The target was the archaeal small ribosomal subunit protein uS5.

Target sequence: MRSAREAGEWTPRTALGRMVLKGDVTTLSEALATNLPLREPEIVDILLPELEDEVLDVNMVQRMTDSGRRVNFAITVVVGNADGFVGLGRARGTEVGPAIRRAIDAAKVKILQVKRGCGSWECGCYRAHTFPVKVTGVSGSVRVTLKPAPQGVGLAVGDVAKSVLRLAGIRDAWGFTQGHTKTTVNYALATFDALRRTARMKVTSSQESKLKIHTGAEKVYVRGGAPPPPGAENPPDADEPPPEAAS

Starting binder sequence: SPFKDLIKYFKKQKKSKTYKKMVKVLEKYEKEMEDSSDDDEELDKLFKKLNKELQKLLKEQRKDNDDDDQ

Predicted complex (target, then binder):
């Protein structure tokens, strides 16, 4: 039943979704800080409208059926704003359009608020551009170790990790891998696990200041504090009353 | 066509020569699979080749994204 989404209609199914629709939560950082489950991708659509997506892997399997050949798709997608938020999702399906949409939605509900810093490099840039500390993520037999790097090094890592880290907003990192790196899915998952471990690490105020740690986006989108960007497919809504004149 | 939505997705991405190659590869293998529709062994070989070519092009596109950040 698709008509409920016309004109931006969304009926939240969770407490967090109701808080977002009501306007009690206006940034994605606030939503994640509630510690309520994020299970509705619409929350991310409202609170982070500039999200990019990239297909990392497509695995296609063909079967013969009585009605001819049937193709099953397994799709892996990374989403991110290139500024502190990234998600990784996977989905399967017999129709690739719905499978891609499900993979993107899965990535949105797993979205991660990234911690960034200067690491142990005192480059004087005043920006959080790299990992705050060395970290290792794992998935299956793949282990990805990511290390802080000075400003200007770029992403000295494998190509799958580059895609994930770029969308997360990490600009500089050294990295190496162990295990079967030909398995793109496990490589992406291990990289995401490293980001998750970094996001969950406990830091003291002293560490935060020394490593210049910043959590989430440097340029924060706030719903309800400004109108939607003009010219987008998002017309003005409740925060911009009809211009009418009321006379 | 089982590849129609994937072709549509890649056409909507940034205009890059690698995404254009992905579309051409999908269209090529779609035609070859139609031409071999009675030969299950040949269809399996074509499908495996398509998967390998797409993975290669996805890797190539990741490198192109890197260069675009200059």

Every structure and binding effect described here was computed, not measured.

## Step 1: D5→N, L43→G, D44→E

My read on the prediction for D5→N, L43→G and D44→E was a probable loss in affinity, so the starting design remained the parent, the design that receives the next mutations. Binder D5 had rested against target V96 and G97, hydrogen-bonding to the G97 backbone, while binder L43 leaned on target R69 and binder D44 only grazed it. The variant could not be placed reliably. Glycine removes a side chain and tends to weaken a helix, making L43→G a suspect, but any of the three could have contributed.

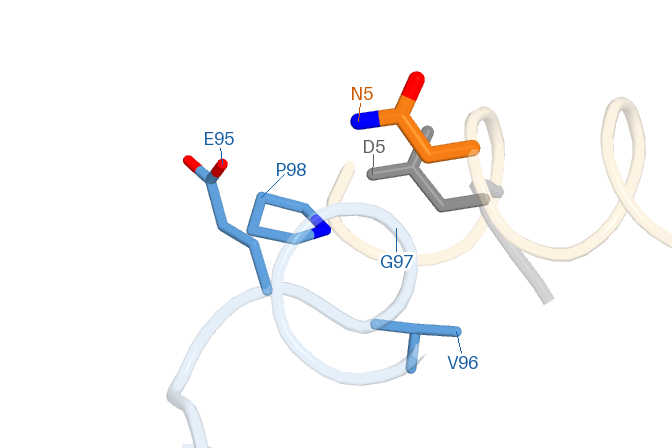
D5→N near target V96, G97 and P98, with the old side chain gray, the new one orange and target residues blue. In every panel, a dashed line is a polar contact in that particular model; some don't hold up in repeat predictions, and the text doesn't count them.

## Step 2: D40→V, L58→V, K59→Y

Judged against the parent, the variant with D40→V, L58→V and K59→Y had a looser predicted hold and was dropped. Along the binder's third helix, D40 had formed a salt bridge with target R69, L58 had touched target V55 and D57, and K59 had met target D159. No dependable pose emerged. Removing complementary charges while shortening the leucine plausibly hurt, though the effects could not be separated.

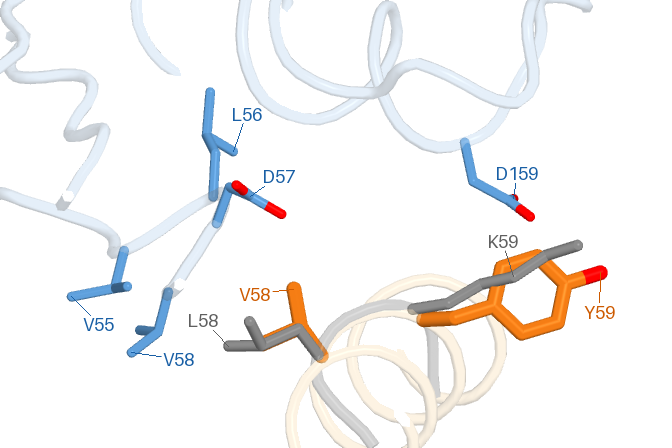
L58→V and K59→Y beside target V55, D57 and D159.

## Step 3: D39→E

The D39→E variant's predicted affinity was maintained, and the parent stayed. Neither acid made a lasting target contact from this binder loop. Binder N65 lost touch with target R166, at no apparent cost.

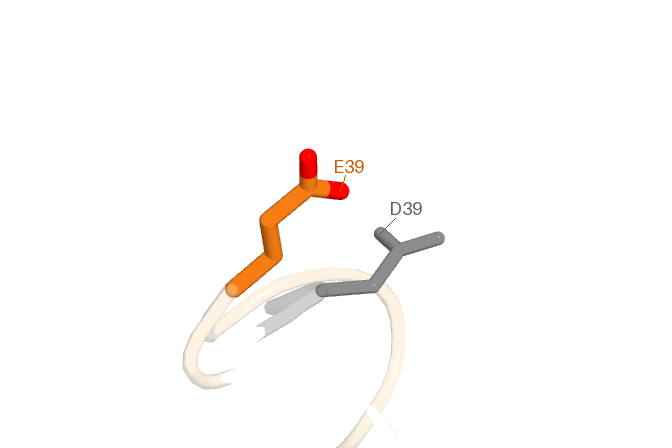
D39→E, with no target residue near enough to be drawn.

## Step 4: L43→R

For L43→R, I read the prediction as probably no real difference, and the mutation was not kept. The third-helix leucine had lain against target R69. An arginine might be expected to repel that residue, but the variant's placement was too uncertain to explain why it was tolerated.

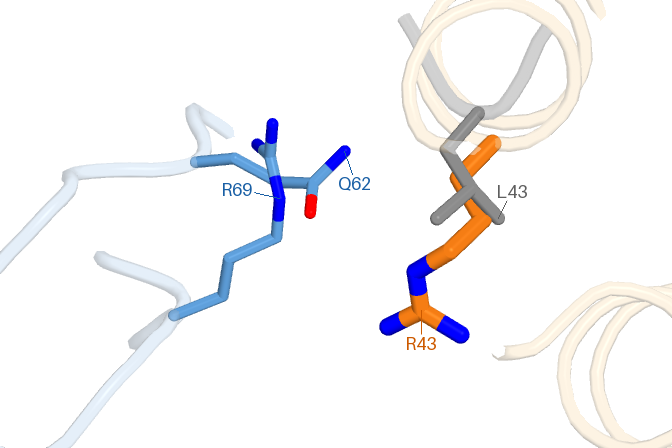
L43→R beside target Q62 and R69.

## Step 5: N51→M

Compared with the parent, the N51→M variant's modelled hold was neither firmer nor looser, so asparagine stayed. From the third helix, N51 had touched target M60 and hydrogen-bonded to its backbone. Methionine gave up that bond and lay across target N59 and M60, while the salt bridge from binder D40 to target R69 disappeared. Broader surface contact may have offset the polar losses.

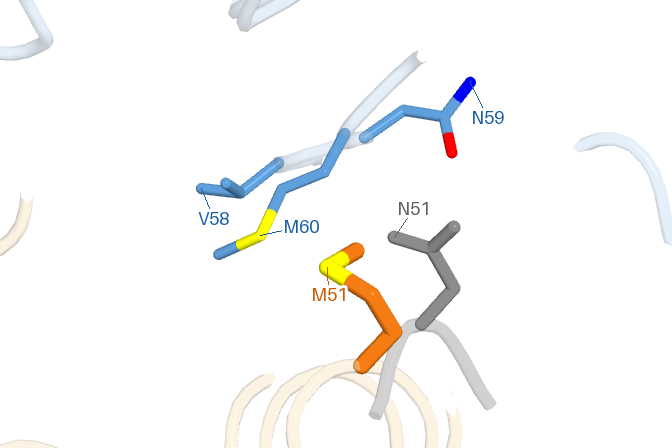
N51→M beside target V58, N59 and M60.

## Step 6: P2→Y

The P2→Y variant's computed affinity held level, leaving the parent in place. In the binder's opening loop, proline had skimmed target F73 and V96, and tyrosine only skimmed target V71 and F73. The larger ring apparently found no snug fit on this hydrophobic patch. Elsewhere, binder K59 and N65 lost contact with target D159 and R166, respectively.

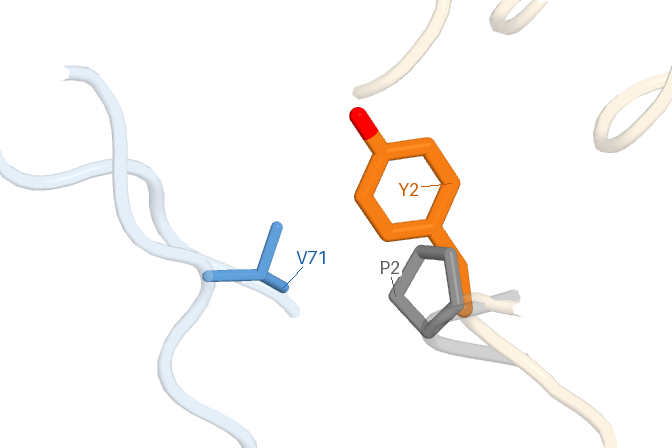
P2→Y beside target V71.

## Step 7: L43→H, L54→R

My read on L43→H with L54→R was a probable loss in predicted affinity, and both were discarded. These third-helix leucines had faced the target, L43 against its R69 and L54 at the fringe of its M60. More polar replacements may have suited those surfaces poorly, but there was no trustworthy pose to check. Since position 43 had tolerated arginine, I would suspect L54→R, although it was never tested alone.

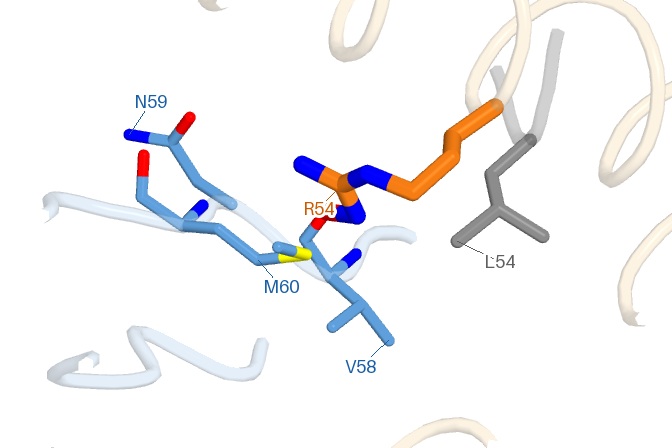
L54→R beside target V58, N59 and M60.

## Step 8: D40→E

Set against the parent, D40→E left the predicted hold about the same and was not adopted. The longer acid traded the salt bridge with target R69 for a backbone hydrogen bond to that residue and contact with target M64. Binder K59 and N65 again parted from target D159 and R166. As in step 5, the salt bridge looked replaceable.

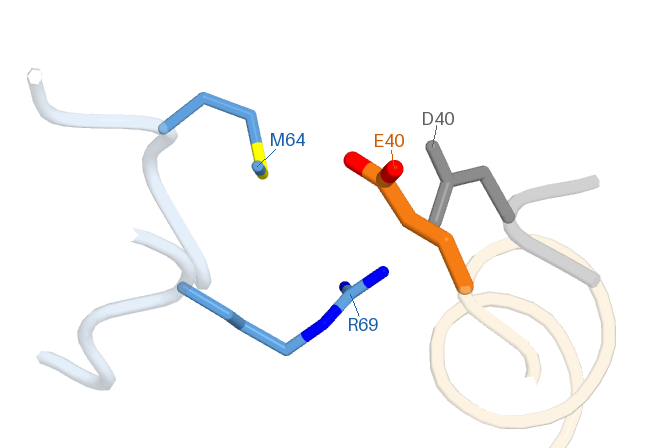
D40→E beside target M64 and R69.

## Step 9: D5→K, K14→G

With D5→K and K14→G, predicted affinity decreased, and the parent was retained. Binder D5 had sat against target V96 and G97, whereas K14, in a binder loop, had no stable partner on the target. The variant's binding geometry was unresolved. A long lysine may have fitted poorly so near the target backbone, or glycine may have made the loop too flexible.

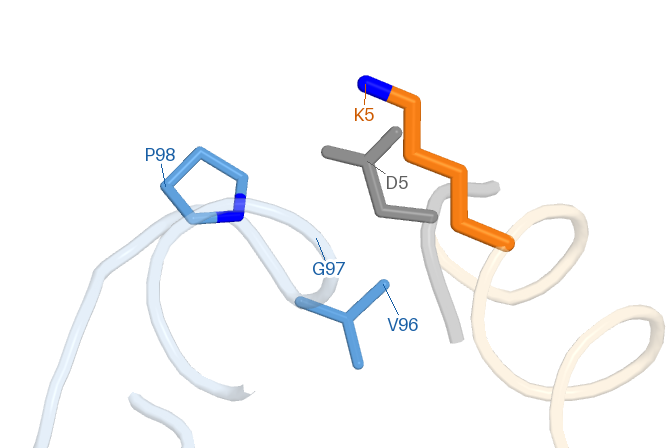
D5→K beside target V96, G97 and P98.

## Step 10: K59→R

As I read the prediction, K59→R probably made no real difference, and lysine stayed. Arginine preserved the positive charge near target D159 but only brushed the residue that lysine had rested against. The contact between binder N65 and target R166 again vanished without an evident penalty.

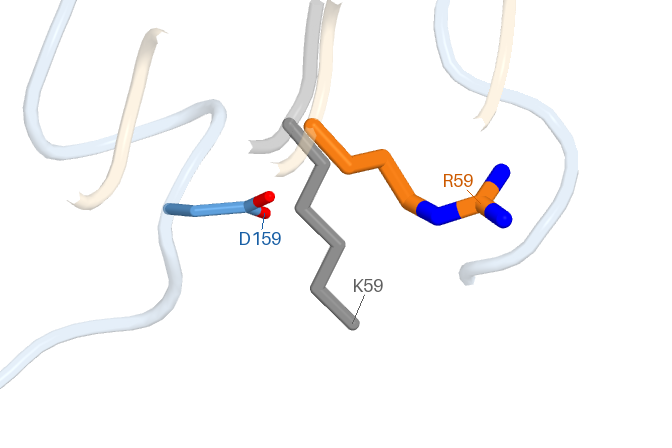
K59→R beside target D159.

## Step 11: E41→D, Q55→Y

Judged against the parent, the variant with E41→D and Q55→Y had a firmer predicted hold, and it became the new parent. Both mutations lay in the third helix, where position 41 made no steady target contact before or after. Binder Q55 had scarcely reached target D57 and V58, whereas Y55 settled against target K182. An aromatic ring can lie along the hydrocarbon part of a lysine, which offers one explanation, though neither mutation was isolated. Binder S37 also gained a backbone hydrogen bond to target R69, and binder N65 left target R166.

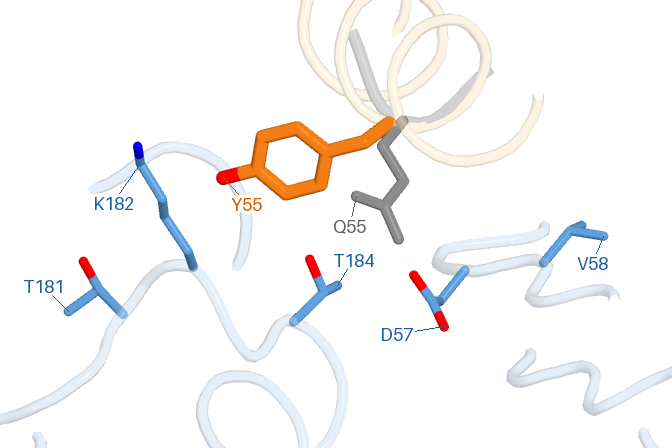
Q55→Y among target D57, V58, K182 and T184.

## Step 12: Y55→W, D66→N

With Y55→W and D66→N, modelled affinity was maintained, and neither was carried forward. Tryptophan exchanged the contact with target K182 for a hydrogen bond to target T184. Near the end of the third helix, N66 still touched target K162 without the former salt bridge, and it hydrogen-bonded to target S163 and R166. Each exchange may have been even, or a gain at one site may have hidden a loss at the other.

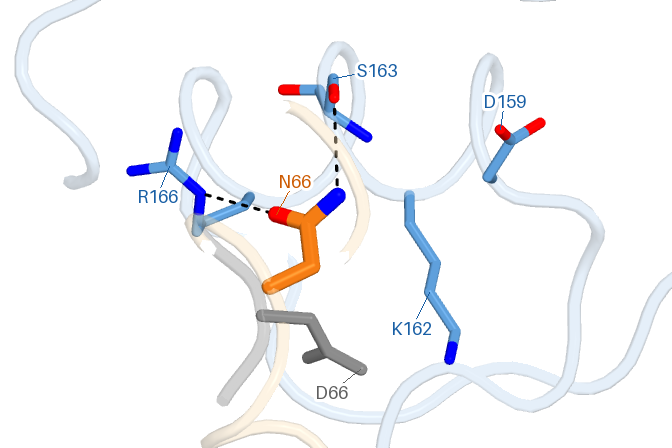
D66→N beside target K162, S163 and R166.

## Step 13: Y55→Q, N65→K

My read on Y55→Q with N65→K was a probable large loss in predicted affinity, so the parent stood. In that parent, Y55 lay against target K182 and N65 hydrogen-bonded to target E54. The variant had no reliable placement. The result fitted a useful role for the tyrosine, but this loss was larger than the gain in step 11, hinting that N65→K also hurt, perhaps by bringing positive charge near target R166.

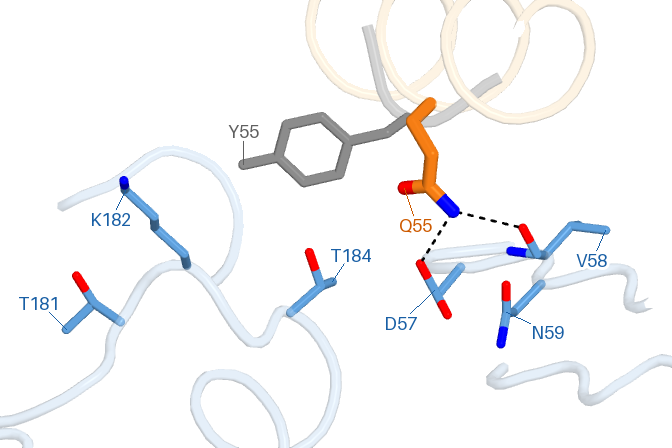
Y55→Q among target D57, V58, K182 and T184.

## Step 14: P2→M

Relative to the parent, the P2→M variant's predicted hold was far firmer, and it took over as parent. Binder P2 had by now come to rest on target F73, and methionine did the same. Binder Y9 gained a hydrogen bond to the backbone of target V55, while binder D5 lost contact with target V96. A flexible hydrophobic chain may have fitted the patch better than rigid proline or bulky tyrosine, although tyrosine was tried on an earlier parent. These modest contact changes did not fully explain so large a gain.

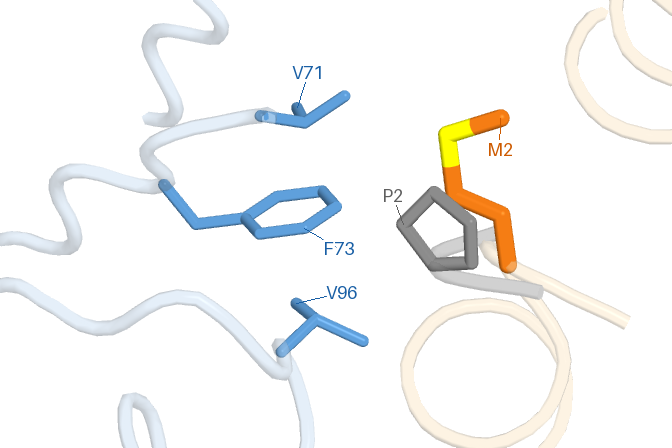
P2→M beside target V71, F73 and V96.

## Step 15: D5→P, K8→D, M33→I

With D5→P, K8→D and M33→I, predicted affinity increased, and all three were kept. Binder D5 had been touching only target G97, whereas proline met both V96 and G97. Its compact nonpolar ring is often tolerated early in a helix and may have suited this spot better than the asparagine and lysine tried before. Binder positions 8 and 33, in the first and second helices, made no lasting target contact in either form. They could still have acted through the fold or overall charge, so the gain belonged to the set.

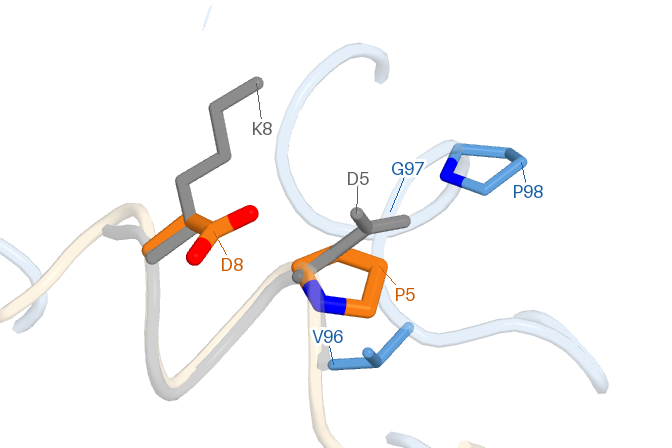
D5→P and K8→D, shown with target V96, G97 and P98.

## The resulting design

The best design came from step 15 and carried P2→M, D5→P, K8→D, M33→I, E41→D and Q55→Y. It was predicted to bind far better than the start, with a confidently modelled interface.

Final binder sequence: SMFKPLIDYFKKQKKSKTYKKMVKVLEKYEKEIEDSSDDDDELDKLFKKLNKELYKLLKEQRKDNDDDDQ

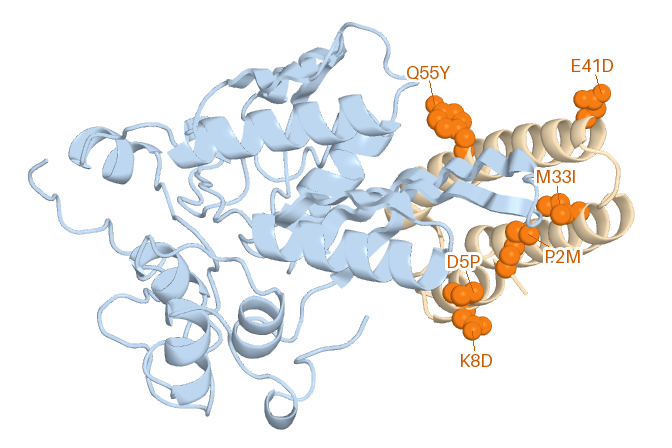
The whole final complex, with the target pale blue, the binder pale orange and side chains that differ from the start as orange spheres.

## What the target favored

At the binder's N-terminal end, the predictions favored nonpolar side chains over the target's hydrophobic surface. Binder M2, the only mutation that gave a gain on its own, met target F73. Binder F3 covered target M60 and F73, P5 sat on target V96 and G97, and L6 reached target V58, V96 and I100. Binder Y9 combined ring contacts with hydrogen bonds to target D53 and V55.

Along the third helix, the favored design placed L43 against target Q62 and R69 and gathered hydrophobic F47 and L50 and hydrogen-bonding N51 around target M60. An aromatic residue at binder position 55 appeared useful, although its contact with target K182 did not persist in the final model. Binder L58 met target D57. Beyond it, charges were complementary, with binder K59 and R62 pairing with target D159 and binder D66 with target K162. Binder F3, L6, Y9, F47, L50 and R62 were never mutated, so their importance was inferred from structure alone.

The predictions tolerated conservative swaps at binder positions 39, 40 and 59. They disfavored combinations that introduced glycine, put arginine at binder position 54, shortened L58 while removing interface charges, or gave up the aromatic at 55 while placing lysine at 65. Those were the changes to avoid, bearing in mind that each was tested only as part of a group.